Interviewer: The target is a thioredoxin-like fold domain-containing protein from Vagococcus: MNMGMTEVDTTKVDNNLGIIYGSDSAPVTIIEYINLRCPYCKQWWDERSPLIDKYVAEGKVKQVIKLFDKEKESLQRGNVMHQYVPNNMTAKEAIAKIYDTQDQWGDLSLDGVAEFAVNKLGLDRQPETESMTKKIAEECKENGVFFIPTMVINDHVFDQKISDEDLVSLLEKK

The starting antibody Fv, numbered sequentially along its heavy (H:) and light (L:) chains, is: VH: QITLKESGPTLVKPTQTLTLTCTVSGFSLTDYSVHWIRQPPGKALEWLGVISKVGWKYYNAAFMSRLTITKDNSKNQVVLTMNNMDPVDTATYYCARLNPGRHGFKYWGQGTLVTVSS VL: DIQMTQSPSSLSASVGDRVTITCKASQDIEVPLAWYQQKPGKAPKLLIYDASKRATGVPDRFSGSGYGTDFTFTISSLQPEDIATYFCQQNYFYPYTFGQGTKLEIK

Designer: All structures and binding effects here are computed rather than measured, and may be mistaken.

Interviewer: The first round is H:H35R, in CDR-H1. What happens?

Designer: Predicted affinity decreases. Neither version has a reliably modelled position on the target, so contacts cannot explain why. The starting design remains the current lead.

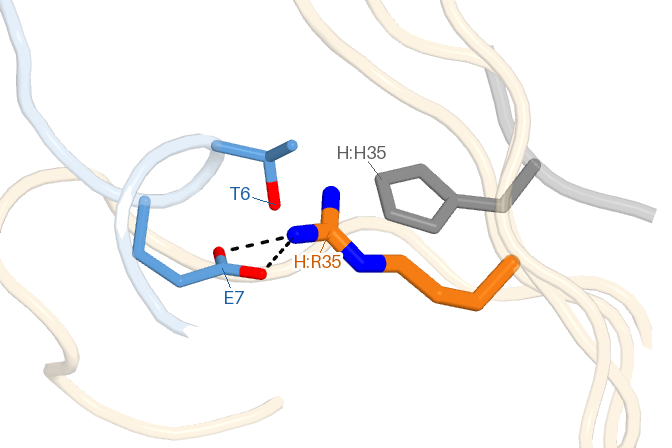
H:H35R is shown with target Thr6 and Glu7, with the old side chain gray, the new one orange and target residues blue. These views use one predicted model apiece and draw its polar contacts as dashes; the discussion ignores those that don't recur across predictions.

Interviewer: What about H:Y58G in CDR-H2 together with L:Y92F in CDR-L3?

Designer: The pair comes out behind in the prediction. One mutation removes a whole aromatic side chain and the other only a hydroxyl, but placement on the target stays uncertain and neither can be blamed individually.

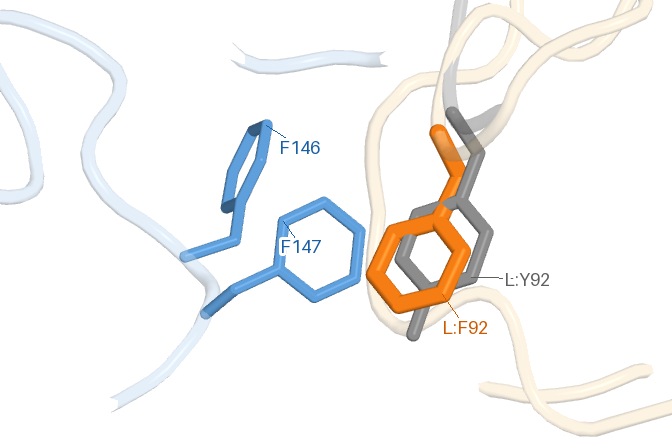
L:Y92F is shown with target Phe146 and Phe147.

Interviewer: How does H:H103K, in CDR-H3, fare?

Designer: Predicted binding is much stronger, and this becomes the current lead. The complex now has a well-defined arrangement, in which H:Lys103 hydrogen-bonds to the backbone of target Lys141 and rests against Glu142. Lysine's reach and positive charge probably suit this spot beside an acidic residue better than histidine's short ring.

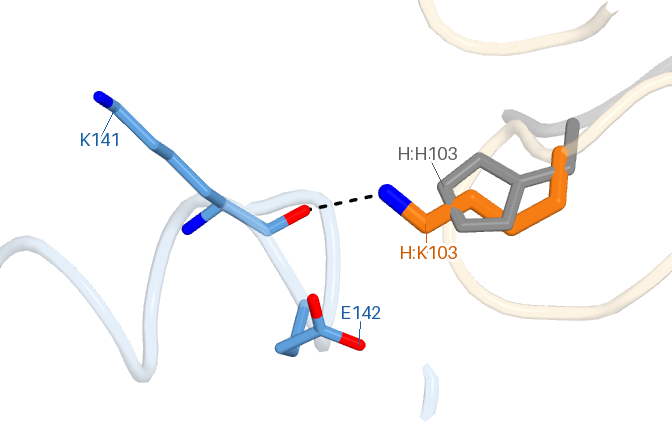
H:H103K appears with target Lys141 and Glu142.

Interviewer: And L:F93M, in CDR-L3?

Designer: It is predicted to be harmless, with no clear gain, so the current lead keeps phenylalanine. Both side chains lie against target Met3 and Phe147, suggesting that this hydrophobic contact does not require a ring.

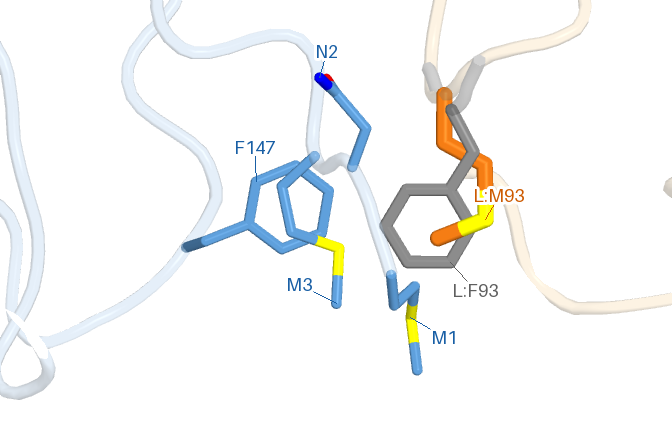
L:F93M is drawn with target Met1, Asn2, Met3 and Phe147.

Interviewer: This round combines L:D50L in CDR-L2 with L:Y92R. What is the result?

Designer: Predicted affinity decreases sharply. L:Leu50 reaches target Phe146, whereas the aspartate only grazed Lys141. However, L:Tyr92 covered both target Phe146 and Phe147, and arginine keeps only Phe147. H:Lys103 also loses its contacts and sits near the like-charged target Lys12, while target Glu7 trades a hydrogen bond from H:Ser33 for one from L:Tyr96. Either mutation could drive this rearrangement.

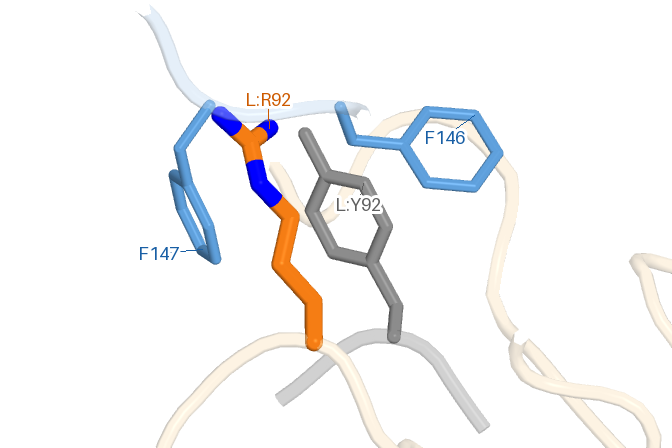
L:Y92R appears with target Phe146 and Phe147.

Interviewer: What does H:G101K do in CDR-H3?

Designer: It is predicted to be very harmful. H:Gly101 makes a backbone-to-backbone hydrogen bond with target Glu7, and with lysine the antibody can no longer be placed reliably. Such a close approach may leave no room for a side chain.

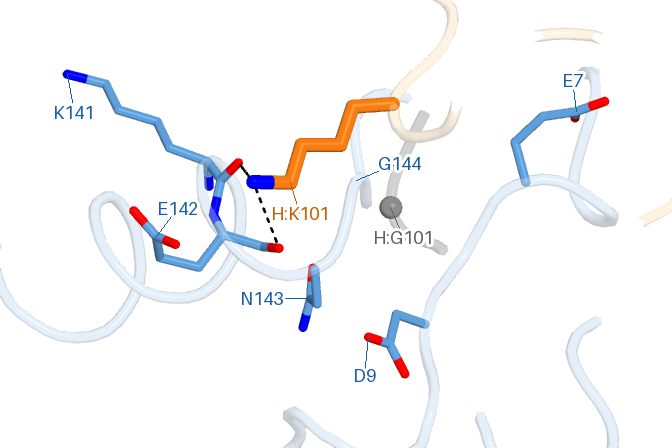
H:G101K is shown with target Glu7, Asp9 and Lys141 through Gly144.

Interviewer: And L:V31W, in CDR-L1?

Designer: Predicted binding is weaker. Tryptophan keeps valine's contact with target Phe146 and adds Lys141, and new packing appears elsewhere at target Gly4 and Glu71. But H:Lys53 lets go of target Thr10 and Asp155. The bulky ring may shift the antibody enough to outweigh the added contacts.

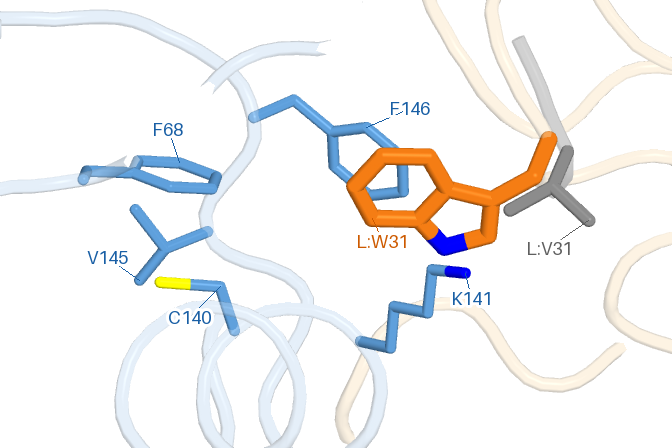
L:V31W is drawn with target Phe68, Cys140, Lys141, Val145 and Phe146.

Interviewer: What follows from H:W56E, in CDR-H2?

Designer: Predicted affinity increases, and the mutation joins H:H103K in the current lead. Tryptophan lay against target Thr6, which glutamate hardly reaches, while L:Tyr94 gains a backbone hydrogen bond with target Asn2. A smaller, polar residue here may let the target's N-terminal segment settle more comfortably.

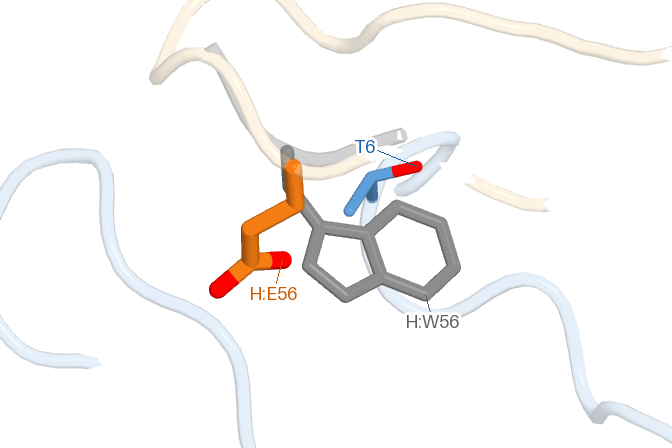
H:W56E appears with target Thr6.

Interviewer: How does L:Y92P compare?

Designer: It comes out behind in the prediction. Proline touches target Phe146 but gives up tyrosine's contact with Phe147. Nearby packing reshuffles, and H:Arg102 loses its hydrogen bond to the backbone of target Met3. Proline is probably too short to span both rings, and may also constrain the loop.

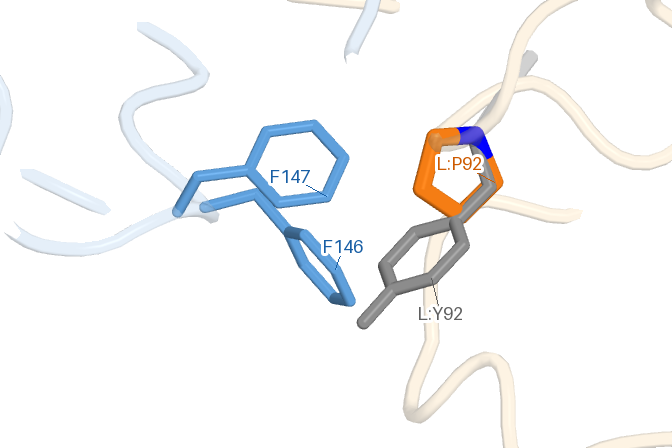
L:Y92P is shown with target Phe146 and Phe147.

Interviewer: What about L:P32Q, in CDR-L1?

Designer: Predicted binding is far weaker. Glutamine still touches target Phe146, as proline did, but L:Glu30 comes off that ring. The salt bridge from L:Lys53 to target Glu142 disappears, as does the hydrogen bond from L:Tyr67 to target Glu71. Proline's rigidity plausibly keeps this face of the light chain aligned.

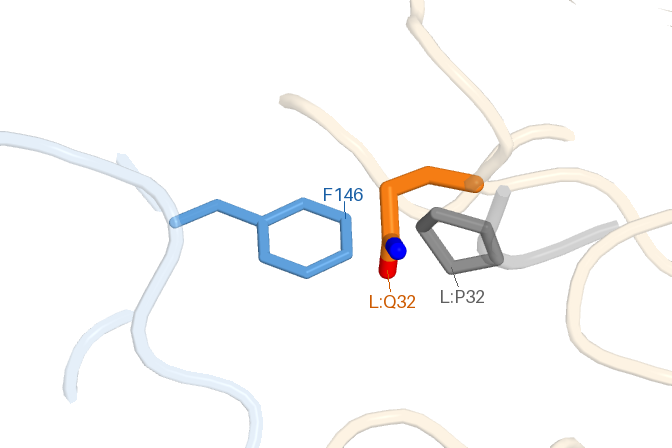
L:P32Q is drawn with target Phe146.

Interviewer: And L:Y94L, in CDR-L3?

Designer: That mutation is predicted to be harmful. Tyrosine lies along target Asn2, Gly4 and Glu7, hydrogen-bonding to Glu7 and, through its backbone, to Asn2. Leucine holds no lasting contact, and H:Arg102 loses its bond to target Met3. Hydrophobicity alone seems insufficient at this polar site.

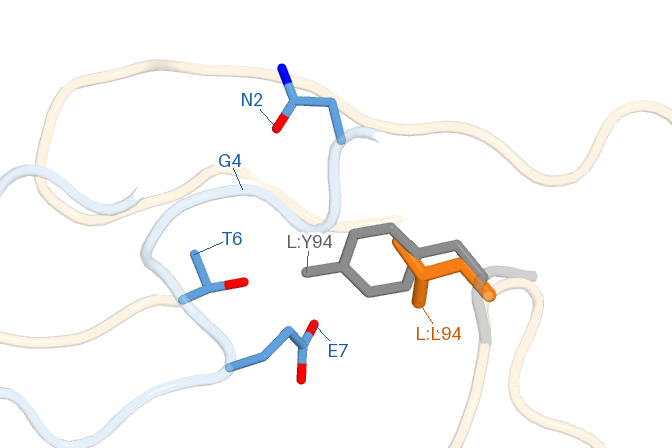
L:Y94L appears with target Asn2, Gly4, Thr6 and Glu7.

Interviewer: This round pairs H:K53L in CDR-H2 with H:G101S. How does it go?

Designer: It falls far behind in the prediction, with no dependable arrangement of the complex. Leucine cannot reproduce the lysine's hydrogen bond to target Thr10 or its salt bridge with Asp155, and serine may crowd glycine's approach to target Glu7. The result resembles H:G101K, but the two effects cannot be separated.

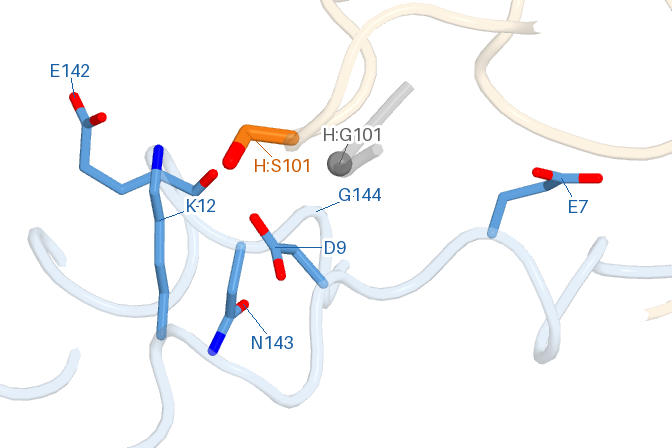
H:G101S, laid onto the earlier design's pose, is shown with target Glu7, Asp9, Lys12 and Glu142 through Gly144.

Interviewer: What happens with L:E30L, in CDR-L1?

Designer: There is a large decrease in predicted affinity. Glutamate forms a salt bridge with target Lys70 and leans on Phe146, while leucine sustains neither contact. The charge pair probably holds the side chain in place beside the ring.

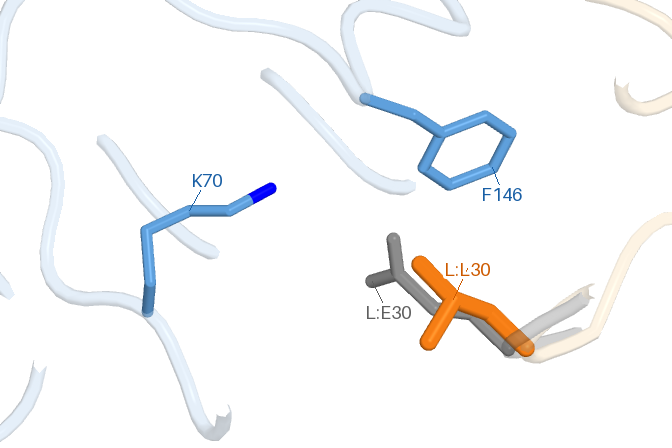
L:E30L is drawn with target Lys70 and Phe146.

Interviewer: How about L:Y94K?

Designer: Predicted binding is weaker. Lysine forms a salt bridge with target Glu7 and hydrogen-bonds to Thr6 and the Met3 backbone, but gives up tyrosine's hold on Asn2 and Gly4. H:Ser33 and H:His35 also lose their bonds to target Glu7, although L:Tyr96 gains one, and H:Arg102 loses its bond to target Met3. Taken with leucine, this suggests that tyrosine fits the surrounding network in a way neither replacement matches.

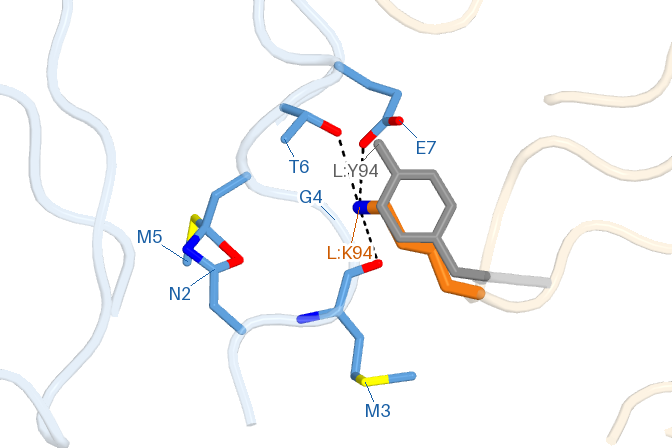
L:Y94K appears with target Asn2 through Glu7.

Interviewer: And H:R102T, in CDR-H3?

Designer: Predicted affinity decreases. Arginine hydrogen-bonds to the target backbone at Met3, Gly4 and Gly144 and lies against Phe146, whereas threonine merely brushes Glu7 and Phe146. The salt bridge from L:Lys53 to target Glu142 also goes. Threonine presumably lacks the length and hydrogen-bond donors to link two separate stretches of the target.

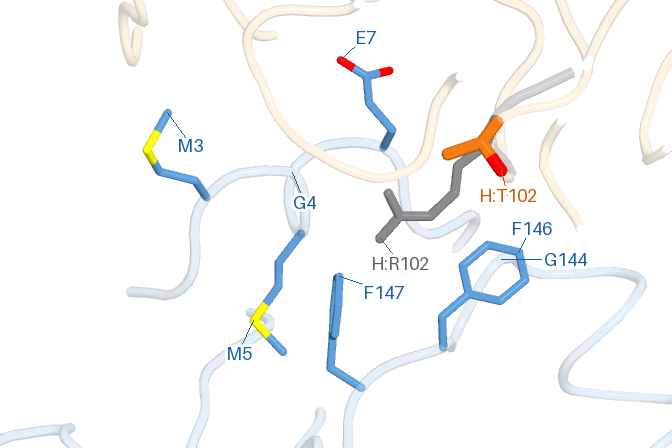
H:R102T is shown with target Met3 through Met5, Glu7, Gly144, Phe146 and Phe147.

Interviewer: What about H:V54Q in CDR-H2 combined with L:F93M?

Designer: Together they are predicted to be helpful, and both enter the current lead. Glutamine exchanges valine's packing against target His156 for a hydrogen bond to the Asp155 backbone. Methionine retains target Met3 and Phe147 but not Met1. The gain comes even though H:Lys53 loses its bonds to target Thr10 and Asp155, and L:Tyr67 its bond to target Glu71. Glutamine is the likelier contributor, since L:F93M alone made little difference, although that was on an earlier lead.

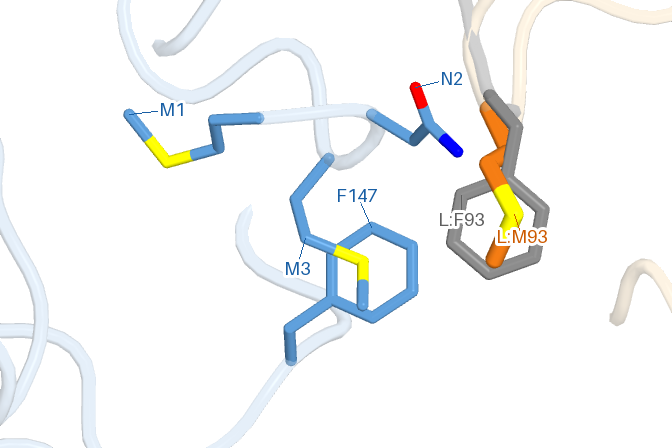
L:F93M appears with target Met1, Asn2, Met3 and Phe147.

Interviewer: Which design is best overall?

Designer: The one carrying H:V54Q, H:W56E, H:H103K and L:F93M, which comes out far ahead of the start in the prediction: VH: QITLKESGPTLVKPTQTLTLTCTVSGFSLTDYSVHWIRQPPGKALEWLGVISKQGEKYYNAAFMSRLTITKDNSKNQVVLTMNNMDPVDTATYYCARLNPGRKGFKYWGQGTLVTVSS VL: DIQMTQSPSSLSASVGDRVTITCKASQDIEVPLAWYQQKPGKAPKLLIYDASKRATGVPDRFSGSGYGTDFTFTISSLQPEDIATYFCQQNYMYPYTFGQGTKLEIK

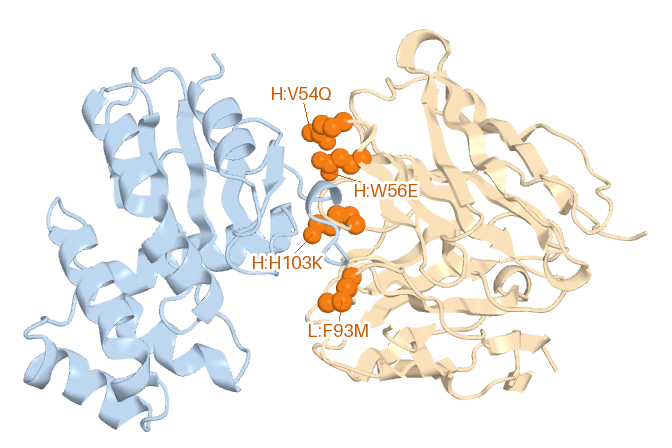
The whole final complex shows the target in pale blue, the binder in pale orange and side chains that differ from the start as orange spheres.

Interviewer: So what does this target want from a binder?

Designer: The predictions favor gripping both its N-terminal segment and its stretch from Lys141 to Phe147. CDR-H3 links them, using glycine at H:101 for a close backbone approach, arginine at H:102 to reach both regions, and lysine at H:103 beside target Glu142. Target Glu7 takes hydrogen bonds from the polar side chains of H:Ser33, H:His35 and L:Tyr94.

Around target Phe146 and Phe147, they favor compact L:Val31, rigid L:Pro32, aromatic L:Tyr92 and either methionine or phenylalanine at L:93. Complementary charges flank this patch, with L:Glu30 facing target Lys70 and L:Lys53 facing target Glu142. Polar residues appear to suit H:54 and H:56.

The predictions argue against adding bulk at H:101 or L:31, shortening H:Arg102, removing the charge at L:30, or replacing L:Pro32 or the two contacting CDR-L3 tyrosines. Extra contacts at one position can still mean weaker predicted binding when the surrounding network is disturbed.